# Nanobody changes against a DUF1858 domain-containing protein

The target is a DUF1858 domain-containing protein from Calditrichota, and the binder is a nanobody; residues are numbered sequentially along each chain.

Target: MKKQYNSTKKGYTMKITANMLIEDIVEQFPETIRPMQEMGVQCMVCGEPVWGTLEEKVKEKGMDNLEEIVQRLNDVVKNKEHVTEKGI

Starting nanobody: QVQLVESGGGLVQAGDSLRLACAASGITFSIAAMGWFRQAPGKEREYIARITALKGRAYYADSVKGRYTISRDNAKNTAYLQMNSLKPEDTANYYCAARALGAPVTPKNPFNYWGQGTQVTVSS

Modelled complex:
């Protein structure tokens, strides 16, 4: 069963987009900090969110998988939206 | 229509303190990130401080860290900049800026809305 999208019952609403500031992403979804770091996206320096959008930071690192990164971050936050653990 | 109105600027002596205020209207303030910038004549606009929308975390440029404090009062739709130990090099026009949480921005323009500015002049 798909978990509910943010404000819509019929379809997917992406919570994170490439043109969002890193600061806004990490404030709304602090669970994205570790996945971003693991994917090589610099999101924090000395305990402060970096300046720039997700797209900008991905491009600064020479990465060409922006769409994959956006999708994975959205998967992280969807999994945090009350995935039921009642197995089977 | 979003409006940001700065106040509290003026002429002061080196070592003095000033408190700037930014009254916001036409925006849902509780989801707005707020910032302060300054521009001296002949120079580019300089980032000073920002405070986040949800958790109210404050961040500062190195040039003012330890001397300036940004804060917000969501009940009054107002952001503040407390400036202590002012120096002549702090002389500038000070601008309030705002961004709704999650709004698209460009790298050079991280805020969508800007005030008209308030002048701060620090004499020695």

Every structure here, and every verdict of better or worse, comes from computation, and no experiment has checked any of it.

## R99I

The starting nanobody is the first current lead. This mutant changes R99, in CDR3, to isoleucine. Predicted binding is reduced, so the start stays the current lead. In the lead, R99 lies against the target's L21. With I99 the model settles on no reliable placement, so there are no new contacts to read. A likely factor is that isoleucine lacks arginine's positive charge and long reach, on a part of the target that also carries the acids E23 and D24.

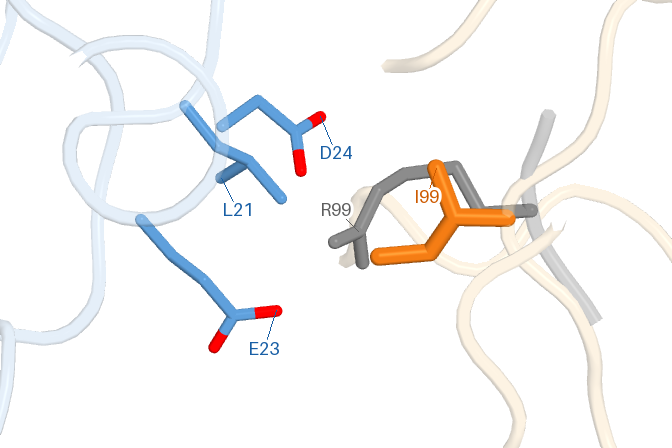
R99I laid onto the earlier design's pose, with the old side chain in gray, the new one in orange and target residues L21, E23 and D24 in blue. Each close-up shows one of several predicted models, with close polar atoms joined by dashes; the description keeps to bonds found in a majority of the models.

## R50W

R50 is in CDR2, and here it becomes tryptophan. This mutant scores below the current lead, which is kept. The R50 side chain does several jobs in the lead: a salt bridge with the target's E23, a hydrogen bond to the backbone of the target's P49, and packing against the target's W51. The modelled position of W50 is too uncertain to say what replaces them. Tryptophan is large and aromatic but uncharged, so it cannot form the salt bridge, which probably contributes to the loss.

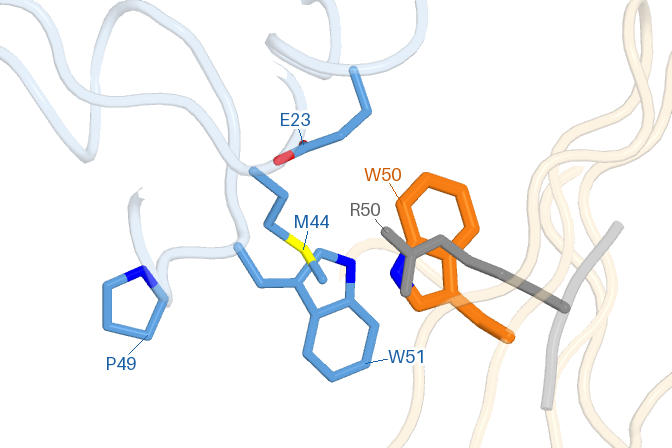
R50W, with target residues E23, M44, P49 and W51.

## P107H

The change is in CDR3, from proline to histidine at position 107. Predicted binding is unchanged, and the current lead stays in place. P107 has no steady contact with the target, and H107 only grazes the target's E56. Elsewhere in CDR3, the binder's N109 now rests on the target's W51. These are small additions, perhaps too small to shift the prediction.

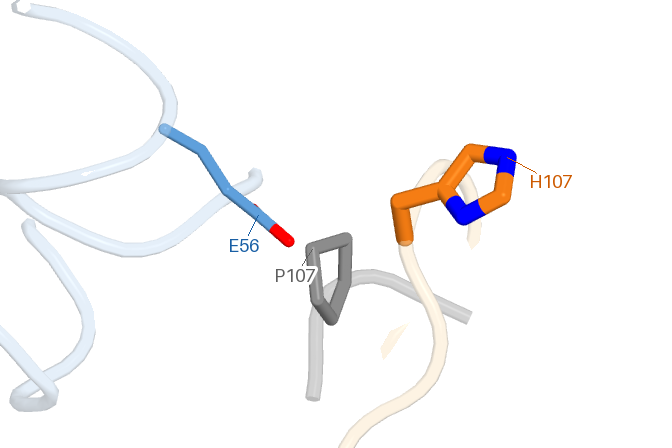
P107H, with target residue E56.

## L54F

L54, in CDR2, is swapped for phenylalanine. The mutant scores level with the current lead, so nothing is carried forward. L54 packs against the target's Q28; F54 covers Q28 and also reaches the target's E27. The larger aromatic ring plausibly explains the wider contact, but the extra surface brings no predicted benefit.

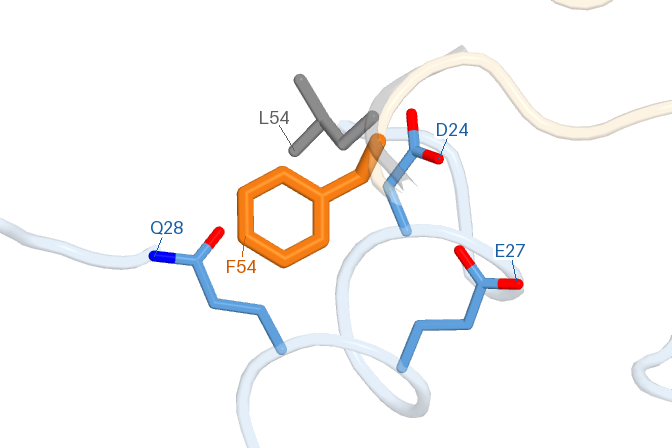
L54F, with the old binder laid onto the new pose and target residues D24, E27 and Q28.

## K55L

This change replaces a charged CDR2 side chain, K55, with a greasy one, leucine. Predicted binding is unchanged, and the current lead remains. K55 packs against the target's E27 and hydrogen-bonds to it through its own backbone. L55 does both as well, although the pose shifts. Because that hydrogen bond comes from the binder's backbone, it does not depend on lysine's side chain, which may be why losing the charge costs nothing here.

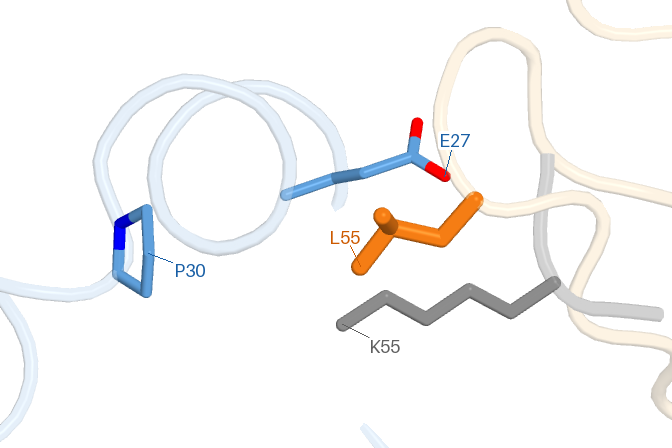
K55L, with target residues E27 and P30.

## L54Y

Position 54 in CDR2 changes again, this time from leucine to tyrosine. The result is no different from the current lead, which stays. As with phenylalanine, contact grows from the target's Q28 alone to both E27 and Q28. Tyrosine adds a hydroxyl group to the ring, but no hydrogen bond from it appears in the model, so broader packing is again the only visible difference.

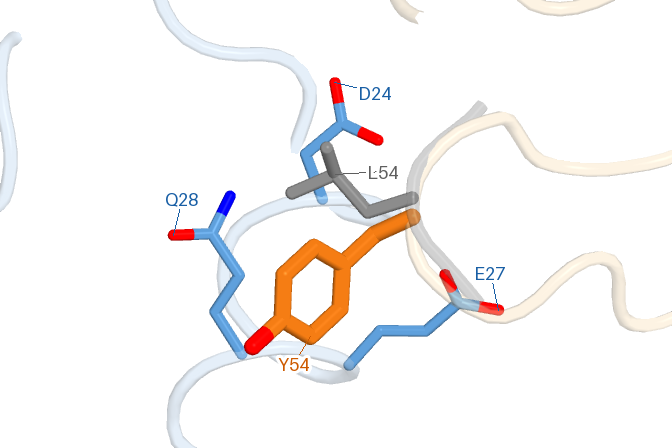
L54Y, with the old binder laid onto the new pose and target residues D24, E27 and Q28.

## P104E

P104, in CDR3, becomes glutamate. Predicted binding is greatly improved, and this mutant becomes the current lead. P104 has no steady contact with the target, whereas E104 hydrogen-bonds to the target's T17 and packs against its N19. Next door, the binder's V105 gains a backbone-to-backbone hydrogen bond with N19.

The pose shifts, and there are losses too: Y47 leaves the target's W51, R50 gives up its hydrogen bond to the backbone of P49, and T52 no longer packs on E27. Glutamate's polar side chain can hydrogen-bond where proline's cannot, which probably helps, though the shift in pose may matter as much.

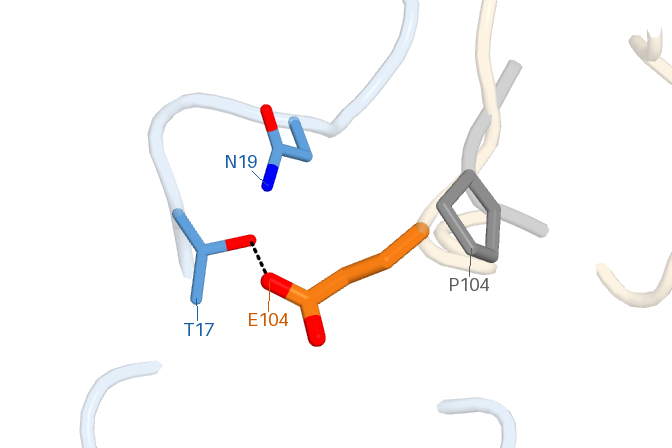
P104E, with target residues T17 and N19.

## G26S

The change is in CDR1, where G26 becomes serine. This mutant is predicted to weaken binding by a wide margin, so the P104E design is still the current lead. Neither G26 nor S26 has a steady contact with the target, so any effect must be indirect.

The pose shifts. The binder's L54 and G102 lose backbone hydrogen bonds to the target's E27 and D24, and E104 loses its hydrogen bond to T17. In return, T52 packs on E23 and E27, and K55 on E27. Serine has a side chain where glycine has none, which may disturb the loop, but the contacts do not show how.

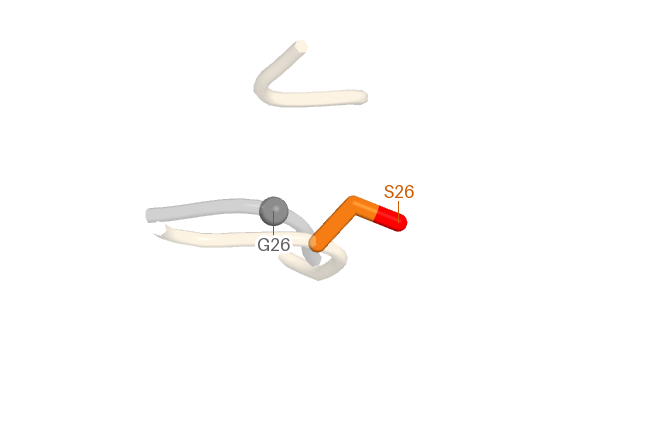
G26S, with the old binder laid onto the new pose; no target residue is close enough to be drawn.

## A100R

In CDR3, A100 changes to arginine. The mutant scores above the current lead and takes its place. A100 makes only slight contact with the target's D24, while R100 forms a salt bridge with the target's E85. The binder's I31, in CDR1, now packs against E85 as well. Pairing a positive side chain with a negative one is the likely reason for the gain; alanine has no charge to offer.

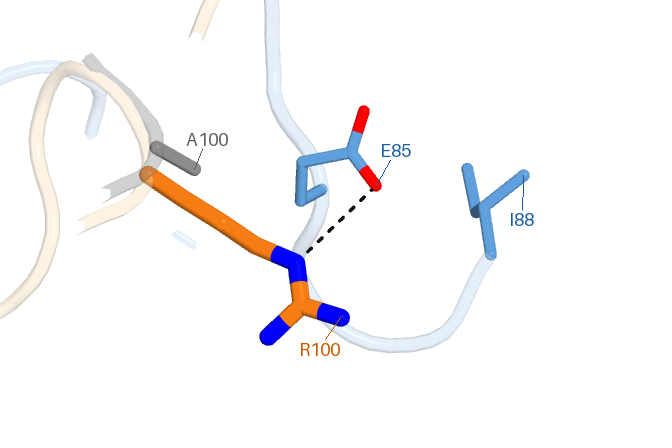
A100R, with target residues E85 and I88.

## N109Q

N109 sits in CDR3, and this change lengthens it slightly to glutamine. Predicted binding is unchanged, and the A100R design remains the current lead. Neither side chain makes a steady contact with the target. The two are also close chemically, both neutral and polar, so a flat result is no surprise.

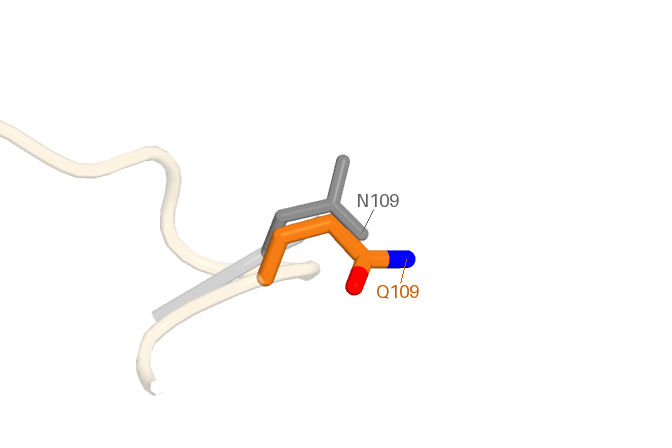
N109Q; no target residue is close enough to be drawn.

## I31L and G56S

This mutant carries two changes, isoleucine to leucine at position 31 in CDR1 and glycine to serine at position 56 in CDR2. Together they are predicted to strengthen binding, and the pair becomes the current lead. I31 packs on the target's V83 and E85, and L31 keeps both and adds T84. S56, like G56, makes only a marginal contact with the target's E27.

Around them, the binder's T52 and K55 now pack on E27, and R57 on P49. Leucine's differently branched side chain may suit the V83–E85 stretch, but the changes were not tested apart, so neither can be given the credit.

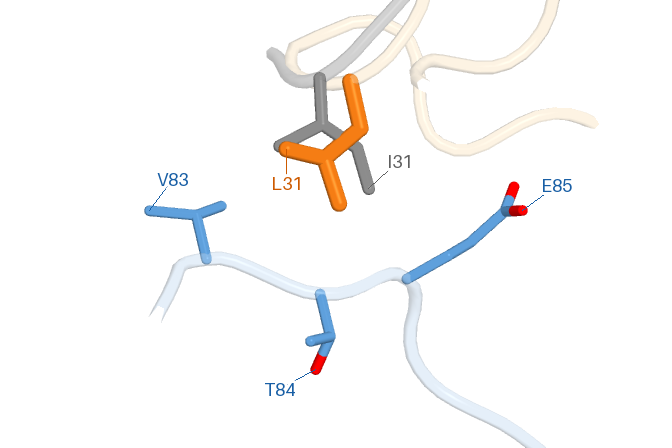
I31L, with target residues V83, T84 and E85.

## P110I and F111Y

Two neighbors in CDR3 change together: P110 to isoleucine and F111 to tyrosine. Predicted binding is reduced, and the current lead is unchanged. I110 keeps P110's packing on the target's W51 and adds L21, while position 111 has no steady contact before or after.

Farther off, Y59 loses its hydrogen bond to the target's E48, R57 its packing on P49, and E104 its packing on T17. New packing appears from Y47 on W51, T52 on E23 and L54 on Q28. The lost contacts may outweigh the new ones, but the model does not show which change is responsible.

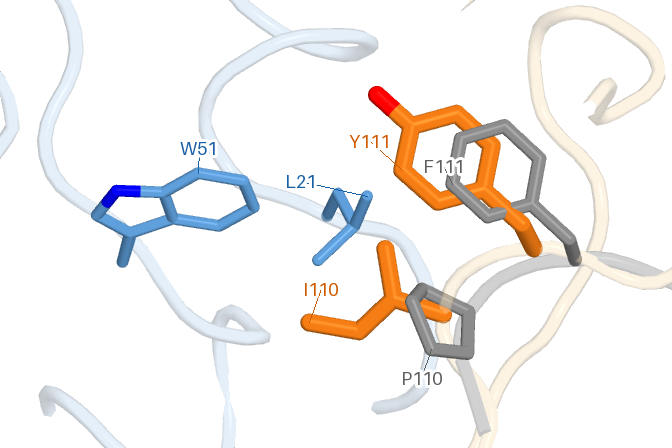
P110I and F111Y, with target residues L21 and W51.

## L54F in the newer background

The leucine-to-phenylalanine change at CDR2 position 54 returns, now on the I31L and G56S design. This time the mutant scores below the current lead, which stays. L54 now packs on the target's E27 and V83 and hydrogen-bonds to E27 through its backbone. F54 keeps all of that and adds Q28. More contact with a worse prediction is something the contact list cannot explain; it shows only that the same change can fare differently once the surroundings have changed.

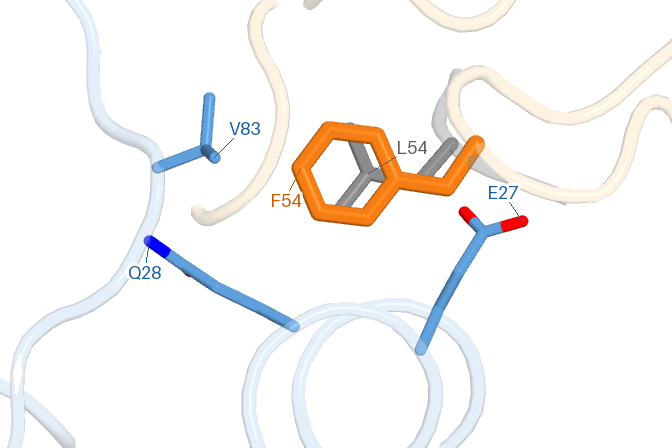
L54F, with target residues E27, Q28 and V83.

## R99K

R99, in CDR3, becomes lysine, so the positive charge is kept. Predicted binding is nonetheless reduced, and the current lead holds. R99 packs on the target's L21 and forms salt bridges with both E23 and D24. K99 keeps L21 and D24 but loses E23. The binder's R57 picks up a salt bridge with E27, evidently without making up the difference. Arginine's broader charged group probably serves two acids better than lysine's single amine.

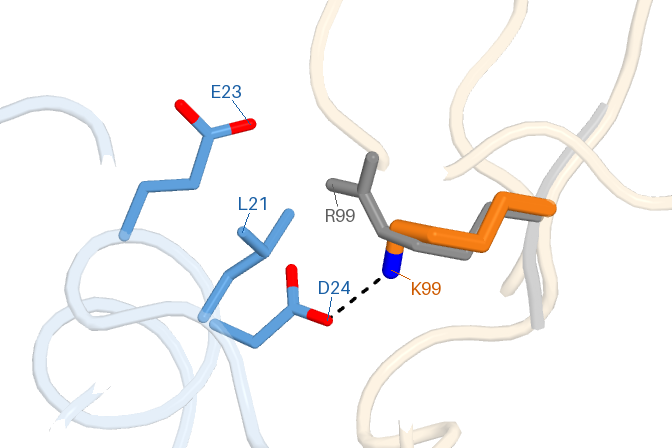
R99K, with target residues L21, E23 and D24.

## R50E and L101H

This mutant pairs a CDR2 change, R50 to glutamate, with a CDR3 change, L101 to histidine. It scores far below the current lead, which is kept. R50 packs on the target's E23 and W51 and forms a salt bridge with E23; L101 packs on D24 and Q28. Neither replacement has a trustworthy modelled position. Glutamate would put a negative charge near the target's own E23, a probable source of repulsion, but the contribution of L101H cannot be separated.

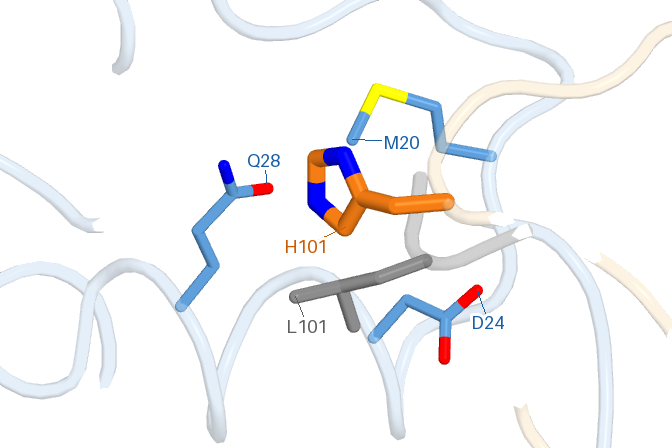
L101H laid onto the earlier design's pose, with target residues M20, D24 and Q28.

## A53G

A53, in CDR2, is trimmed to glycine. The mutant matches the current lead, so the lead stays. Both alanine and glycine make only a fleeting contact with the target's E27. Alanine's side chain is a single methyl group, so there was probably little to lose.

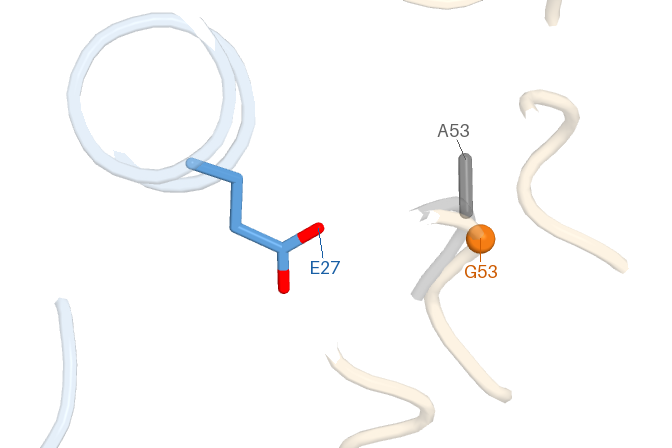
A53G, with target residue E27.

## Y59L and V105S

The changes here are tyrosine to leucine at position 59 in CDR2 and valine to serine at position 105 in CDR3. The pair is predicted to weaken binding greatly, and the current lead is retained. Y59 hydrogen-bonds to the target's E48; L59 can only pack on it. S105 keeps V105's backbone-to-backbone hydrogen bond with N19 and its packing on L21.

Elsewhere, E104 loses its packing on T17, while T52 gains packing on E23 and A53 a backbone hydrogen bond to E27. Losing tyrosine's hydroxyl is a plausible cause, as is putting a smaller, polar side chain against L21, and the two cannot be told apart.

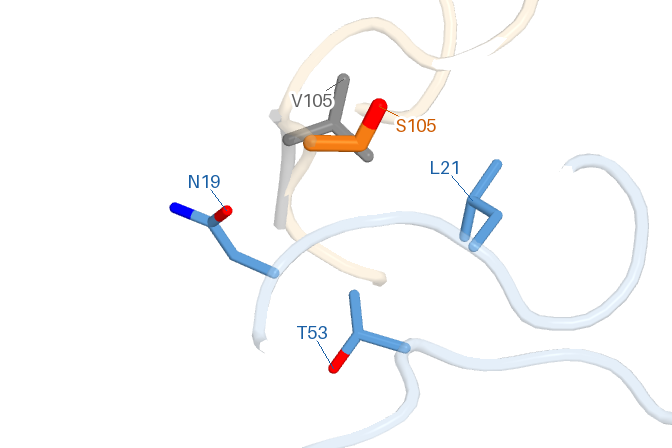
V105S, with target residues N19, L21 and T53.

## The best design

The best design overall is the I31L and G56S mutant, which also carries P104E and A100R. Its predicted binding is greatly improved over the start.

Final nanobody: QVQLVESGGGLVQAGDSLRLACAASGITFSLAAMGWFRQAPGKEREYIARITALKSRAYYADSVKGRYTISRDNAKNTAYLQMNSLKPEDTANYYCAARRLGAEVTPKNPFNYWGQGTQVTVSS

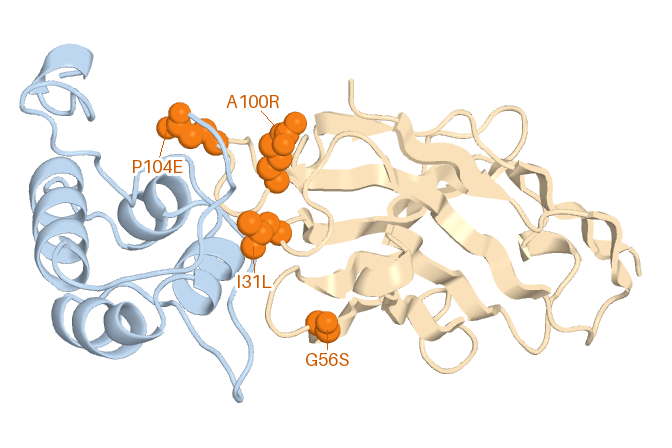
The whole final complex, with the target in pale blue, the binder in pale orange and the side chains that differ from the start as orange spheres.

## What this target wants from a binder

The predictions favor positive side chains facing the target's acids. Arginine at 99, near E23 and D24, outscores both isoleucine and lysine, so charge alone is not enough there. Arginine at 50, facing E23, outscores tryptophan, and glutamate did badly there alongside a second change. Arginine at 100 pairs with E85 and beats alanine.

At 104, a polar side chain that can hydrogen-bond to T17 is favored over proline. Leucine at 31 suits the V83–E85 stretch, though its benefit is tied up with G56S. Keeping tyrosine at 59, valine at 105 and leucine at 101 looks prudent, as does keeping P110 and F111, but those positions changed only in pairs.

Positions 53 and 109 tolerate small changes, as did 55 and 107 in the starting design. Leucine at 54 is the safer choice, since larger rings there never helped and phenylalanine later hurt. The predictions also advise against replacing the glycine at 26, even though it never touches the target.